Q: Which surface of the target does this antibody Fv cover?

A: A mostly acidic patch of loops and short helical stretches on an acyl carrier protein from Actinomycetes. The structures and changes in binding described here are all predicted, not measured.

Q: The target sequence is MNAIEDRLAHLLTTRFGLTTGDLHRDATFADLEIDSISLVELAVISESEFGVALGEDEFTKDHTLRTAAELLAGKGARV

The starting Fv is VH: EVQLQESGAELMKPGASVKISCKATGYTSTDYEMEWIKQRPGHSLEWIGEINTEDGDTYYNEKVKGKVTFTADASSNTAYMQLSSLTSEDSAVYYCARIVDGNFYWGQGTTLTVSS VL: DIELTQSPATLSVTPGDSVSLSCRASQSVSKVLHWYQQKSHESPRLLIKYRSKLVSGIPSRFSGSGSGTDFTLSINSVETEDFGVYFCQQDQGEVWTFGGGTKLDIK

The two are predicted to dock like this:
Amino acid sequence: MNAIEDRLAHLLTTRFGLTTGDLHRDATFADLEIDSISLVELAVISESEFGVALGEDEFTKDHTLRTAAELLAGKGARV
Amino acid sequence: EVQLQESGAELMKPGASVKISCKATGYTSTDYEMEWIKQRPGHSLEWIGEINTEDGDTYYNEKVKGKVTFTADASSNTAYMQLSSLTSEDSAVYYCARIVDGNFYWGQGTTLTVSS
Amino acid sequence: DIELTQSPATLSVTPGDSVSLSCRASQSVSKVLHWYQQKSHESPRLLIKYRSKLVSGIPSRFSGSGSGTDFTLSINSVETEDFGVYFCQQDQGEVWTFGGGTKLDIK
Repeated sequence: MNAIEDRLAHLLTTRFGLTTGDLHRDATFADLEIDSISLVELAVISESEFGVALGEDEFTKDHTLRTAAELLAGKGARV
Repeated sequence: EVQLQESGAELMKPGASVKISCKATGYTSTDYEMEWIKQRPGHSLEWIGEINTEDGDTYYNEKVKGKVTFTADASSNTAYMQLSSLTSEDSAVYYCARIVDGNFYWGQGTTLTVSS
Repeated sequence: DIELTQSPATLSVTPGDSVSLSCRASQSVSKVLHWYQQKSHESPRLLIKYRSKLVSGIPSRFSGSGSGTDFTLSINSVETEDFGVYFCQQDQGEVWTFGGGTKLDIK
């Protein structure tokens, strides 16, 4: 996993109650059973953590850690 | 549609080397791992390792160290697996596989026969 | 490496029977356990991902359950096209491992 993916995984484990063993970089957020309220919260937290402009609806259930990290990198995120 | 297309069947002699290819089509990103899997006749599947086609990073199953070398061509989204010093135990079907955005894709398999 | 042990090795049934196939991991793989069907001379076909998520296009008679070390693939009312070999696979972390398979035969 890259550094942005690692940071997102850390947020999911520390703020959203997932365990490290449940995470896989290519599982969708739907596969991880992350609900839509949690995705909105993740987007809000990620905007602050990565210093990027991120709409509350930009993370979807079809995203993975990999594709969510790509979205953040495309918006200029750095670790 | 994402597709993984493997190279054709190979008939080889012991001691030779062979190179099997797996080309990915139907999407543009090369920053995904290509997995390689071996299946001997009548046996289960055995993971050989992986290569990231963007940066060429590899991870090998410890059981195949020295037998297998992975390479990749990012411009064609193609992964390669080279097997060296072939023996009859290398006779198998070899699959490539990749997970793209939560979907699992498998190549059609490449049959390798090592016979004297 | 995480070992996956499948049982039974072979299961003979009549179309219409319901069956359960077992996969046991040597240590916890949490939810990261997938099920495949393989027919003779074909690539593996993914049926169930992440323990219980039915793959698009797979009939609803297939279902998966379990967690940690003990997992089950269930087939309600087996059809003739269901005969073949079933594998479990885990990829928690970087290493993939596969079970030894369960052959589903017609009685």

How are residues labelled?

A: Numbering is sequential along each chain. H: and L: mark the heavy and light chains, and unprefixed residues are the target's. Each variant is built on and compared with the reference, the best design so far.

Q: What does L:K49Q do?

A: It ranks far lower, with no reliable pose. This framework lysine rests against D31 and forms a salt bridge with it, which neutral glutamine cannot do, so the charge probably matters.

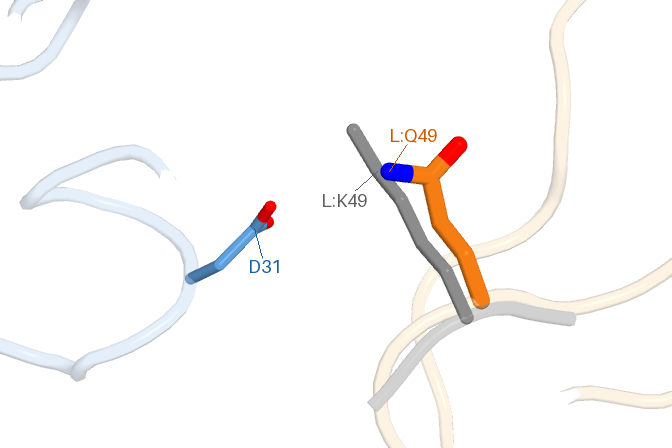
L:K49Q beside target D31, with the old side chain gray, the new one orange and target residues blue. In every panel, a dashed line is a polar contact in that particular model; the text goes by what most predictions agree on, which may be fewer bonds.

Q: And H:G102Y, in CDR-H3?

A: The modelled interaction gets much weaker. The glycine hydrogen-bonds to D26, backbone to backbone. Tyrosine yields no dependable pose, perhaps because its ring prevents that close approach.

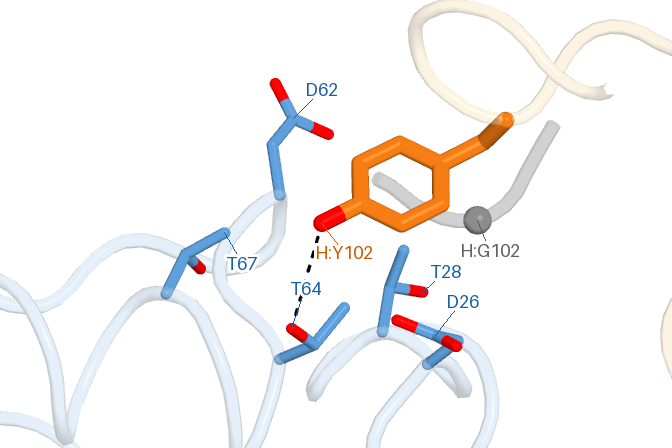
H:G102Y with target D26, T28, D62, T64 and T67.

Q: What about H:D31N/T53I with L:K53R?

A: This outperforms in silico and becomes the reference. In CDR-L2, L:R53 trades lysine's salt bridge to E33 for one to D31 and hydrogen-bonds to the A30 backbone. L:Y50 gains contact with H24. H:N31 keeps its backbone bond to R66, while H:I53 makes no lasting contact. Arginine's broad charged tip may help, but no mutation is tested alone.

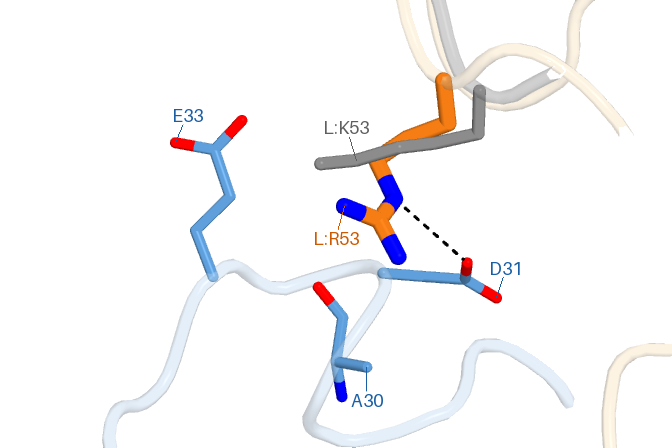
L:K53R with target A30, D31 and E33.

Q: How does H:N31D/Y32S with L:S30A fare?

A: It ranks lower. In CDR-H1, serine hardly reaches R66, where tyrosine lay, and in CDR-L1, alanine loses the hydrogen bond to D22. New bonds from the H:D31 backbone to E70 and from L:Y50 to the A27 backbone apparently do not compensate.

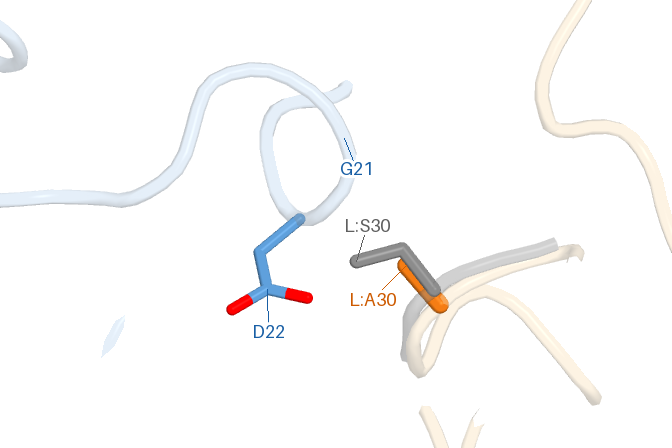
L:S30A with target G21 and D22.

Q: And H:Y32T with L:V32N?

A: The predicted effect is strongly negative. Threonine still touches R66. Asparagine replaces valine's packing on D22 with a hydrogen bond to the G21 backbone, which L:S30 now also bonds. Lost nonpolar surface might be the cost, but the contacts do not explain so large a drop.

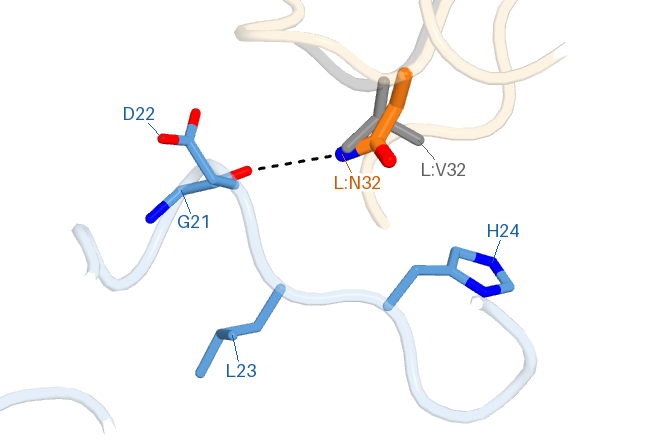
L:V32N with target G21, D22, L23 and H24.

Q: What happens with H:Y32E/I99N and L:R53Y?

A: The variant underperforms badly in silico and has no trustworthy pose. It replaces the side chains lying against R66 and D26 and removes a salt bridge to D31. Any of these could be responsible.

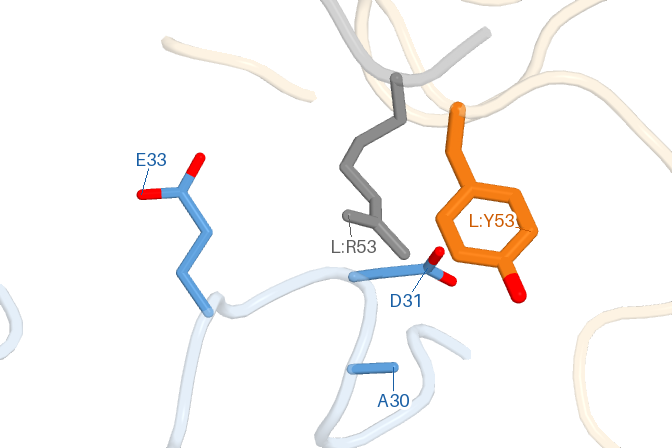
L:R53Y with target A30, D31 and E33.

Q: What about L:V32I/E94R?

A: The modelled interaction gets stronger, and both mutations carry forward. Isoleucine sits against H24, where valine touched D22. L:K31 gains a hydrogen bond to the target's L32 backbone, though L:S30 and L:K31 stop packing on D22, and L:Y50 leaves H24. Position L:94, in CDR-L3, makes no stable contact with either residue, but a positive charge may suit this acidic target. Their contributions cannot be separated.

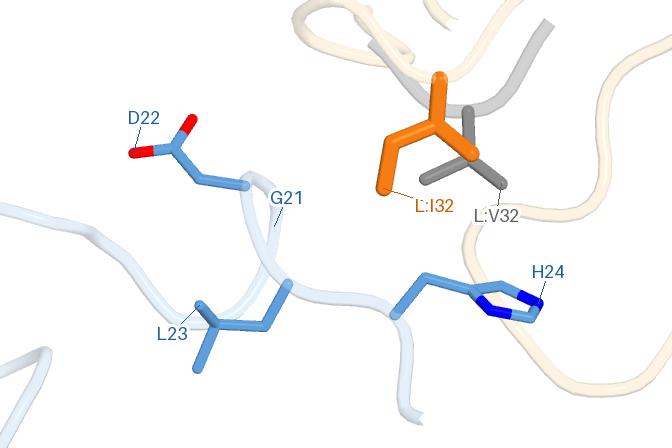
L:V32I with target G21, D22, L23 and H24.

Q: And H:D101N with L:I32D/R53K?

A: It ranks far lower, without a credible pose. H:D101 only grazes the target, and lysine at L:53 was tolerated in the starting design. Suspicion falls on L:I32D, which swaps packing on H24 for a negative charge near D22, though that is an inference.

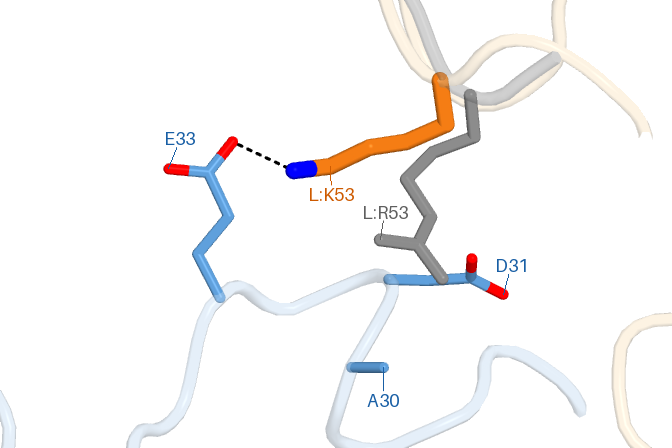
L:R53K with target A30, D31 and E33.

Q: What does L:S30V do?

A: Its predicted effect is negative. Valine lies against G21 and D22 but lacks serine's hydrogen bond to D22, and its branched side chain may crowd the site.

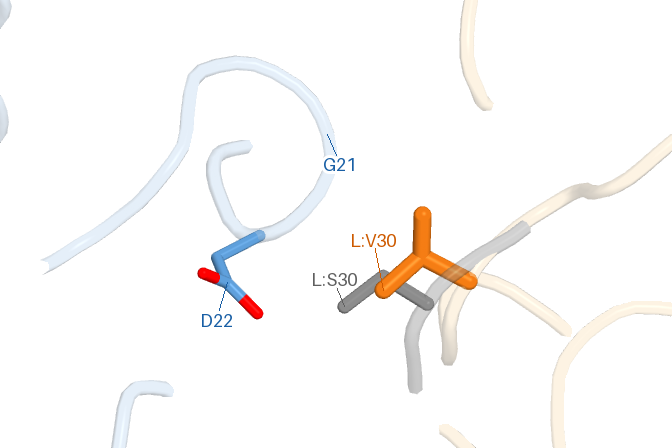
L:S30V with target G21 and D22.

Q: How about H:E33I?

A: The modelled interaction weakens sharply, and the pose becomes uncertain. This CDR-H1 glutamate forms salt bridges with R25 and R66. That pairing, impossible for isoleucine, seems to outweigh any repulsion from nearby D26.

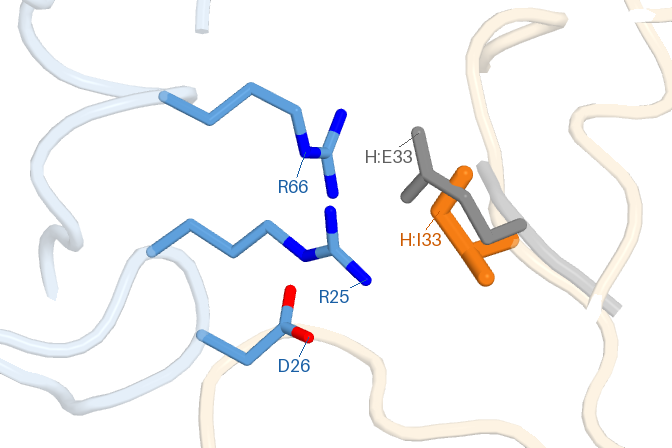
H:E33I with target R25, D26 and R66.

Q: And L:K31R?

A: It ranks about level, so the reference stays. Arginine keeps the charge and rests on the target's L32 instead of hydrogen-bonding to its backbone, apparently an even trade.

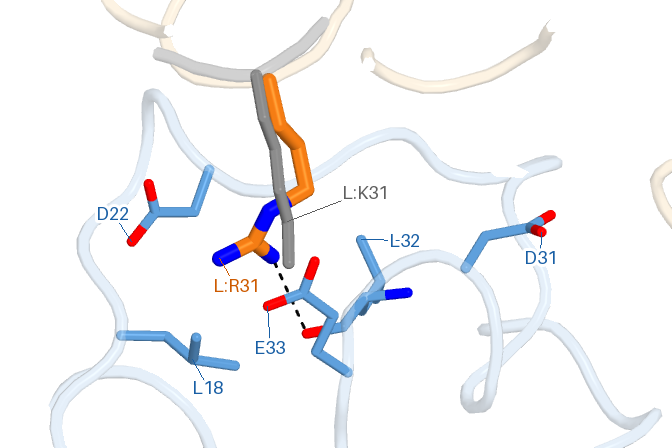
L:K31R with target L18, D22, D31, L32 and E33.

Q: What comes of H:Y32L with L:Y50S/R51L?

A: It underperforms heavily in silico, with no convincing pose. Gone together are the ring on R66, the ring on A27 and D31, and the salt bridge to E33, so the blame cannot be assigned.

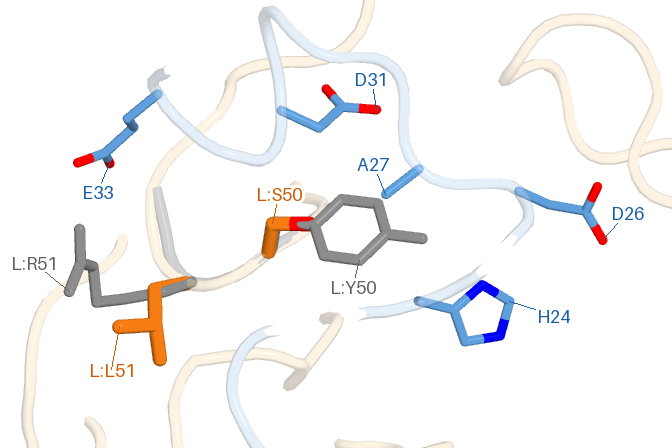
L:Y50S/R51L overlaid on the reference pose, with target H24, D26, A27, D31 and E33.

Q: And L:S52Y, in CDR-L2?

A: The modelled interaction gets weaker. Tyrosine leans on E33, which serine only brushes, but L:K31 loses its bond to the target's L32 backbone and L:R53 its packing on D31. The ring may displace more useful contacts.

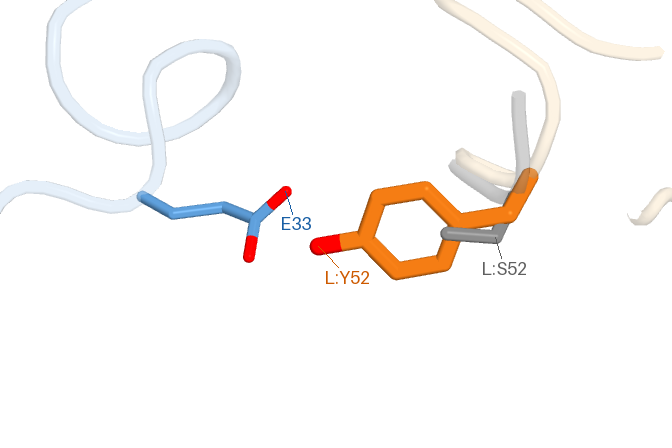
L:S52Y with target E33.

Q: How does L:S30D fare?

A: It ranks lower. Aspartate lies against G21 and D22, replacing a hydrogen bond to D22 with a like charge that probably repels it. L:K31 regains contact with D22 and L:Y50 with H24, while L:R53 leaves A30.

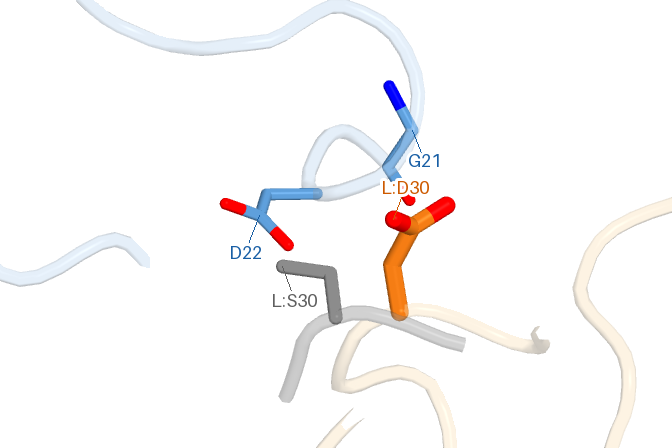
L:S30D with target G21 and D22.

Q: And L:S30G?

A: The predicted effect is positive, making this the reference. Glycine gives up the hydrogen bond and scarcely meets G21 or D22. However, L:K31 now packs on D22 and bonds to it through its own backbone, and L:Y50 returns to H24. Having no side chain may let the loop settle closer, without valine's bulk or aspartate's charge.

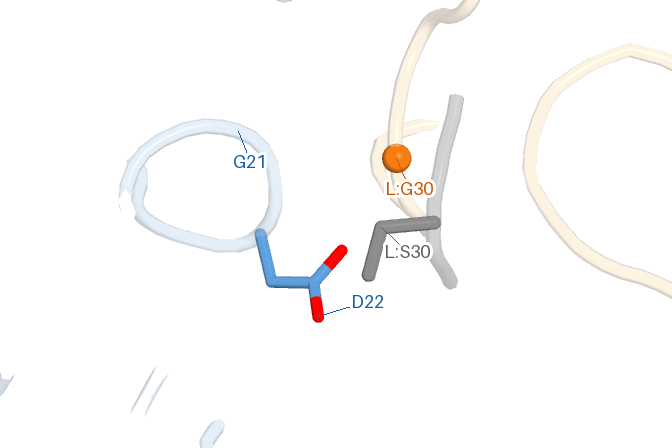
L:S30G with target G21 and D22.

Q: What does H:I99E do?

A: It ranks far lower, and no pose is dependable. This CDR-H3 isoleucine sits against D26, so glutamate would likely force negative charges together.

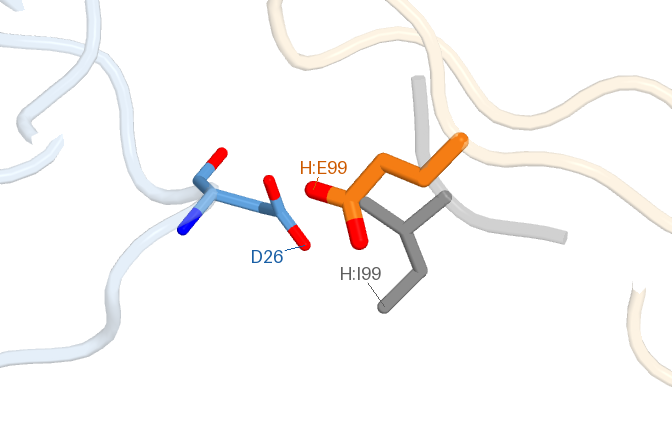
H:I99E with target D26.

Q: What about H:D101H with L:I32E?

A: The predicted effect is severely negative, leaving the pose unresolved. L:I32 now contacts D22 and H24, and glutamate there plausibly repels D22, as aspartate may have. Histidine could also disturb the light contact of H:D101 with D26, T28, T64 and T67.

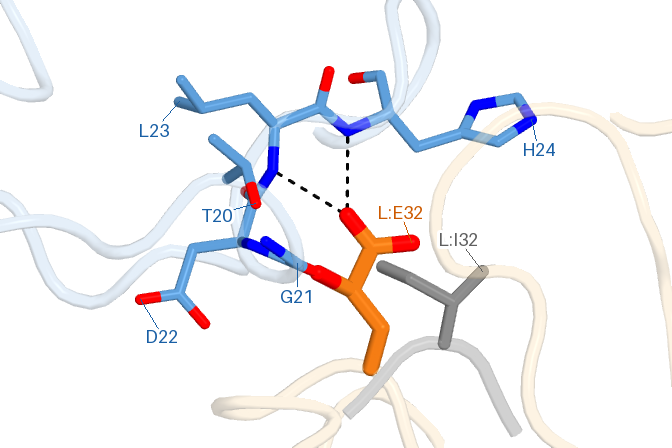
L:I32E with target T20, G21, D22, L23 and H24.

Q: And H:D101L with L:K31M/Y50Q?

A: The modelled interaction gets far weaker, with no reliable pose. Methionine cannot make lysine's hydrogen bond to the target's D31 backbone, and glutamine lacks the ring spanning H24, A27 and D31. Every variant altering H:D101 does poorly, but each carries other mutations, so its role stays open.

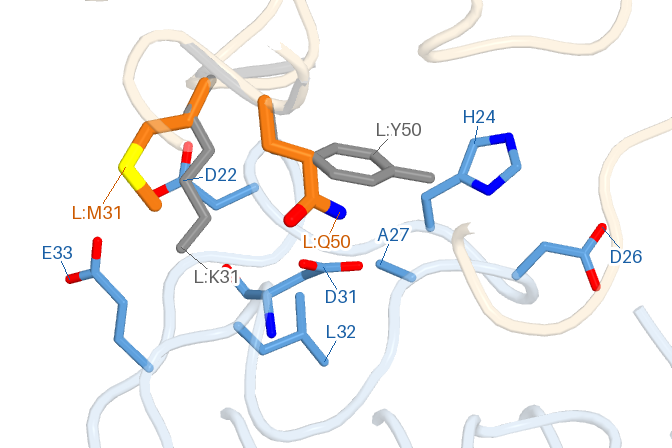
L:K31M/Y50Q overlaid on the reference pose, with target D22, H24, D26, A27, D31, L32 and E33.

Q: Which design is best overall?

A: The one carrying H:D31N/T53I and L:S30G/V32I/K53R/E94R. It ranks far higher than the start, and its interface is confidently predicted.

Its sequence is VH: EVQLQESGAELMKPGASVKISCKATGYTSTNYEMEWIKQRPGHSLEWIGEINIEDGDTYYNEKVKGKVTFTADASSNTAYMQLSSLTSEDSAVYYCARIVDGNFYWGQGTTLTVSS VL: DIELTQSPATLSVTPGDSVSLSCRASQSVGKILHWYQQKSHESPRLLIKYRSRLVSGIPSRFSGSGSGTDFTLSINSVETEDFGVYFCQQDQGRVWTFGGGTKLDIK

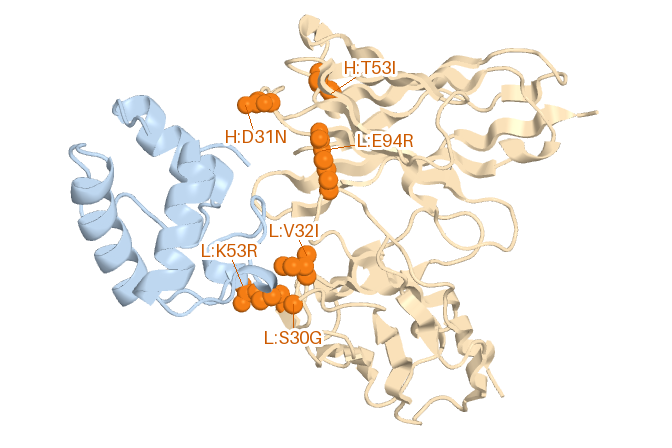
The final complex, with the target pale blue, the binder pale orange and side chains that differ from the start as orange spheres.

Q: What does this target want from a binder?

A: The predictions favor charges matched locally: lysine at L:49 against D31, and glutamate at H:33 against R25 and R66. At D26 they favor an uncharged, packing isoleucine at H:99 and a glycine at H:102 for backbone bonding. Glycine also does best at L:30, and either lysine or arginine suits L:31.

With less certainty, because the mutations come in groups, they favor arginines at L:51 and L:53 facing E33 and D31, tyrosines at H:32 and L:50, and isoleucine at L:32 against D22 and H24. L:D91 and L:Q92 hydrogen-bond to H24 and the G21 backbone but are never varied.

The predictions disfavor new acidic side chains beside D22 or D26, added bulk at L:30, L:52 or H:102, and removing the charge at L:49 or H:33.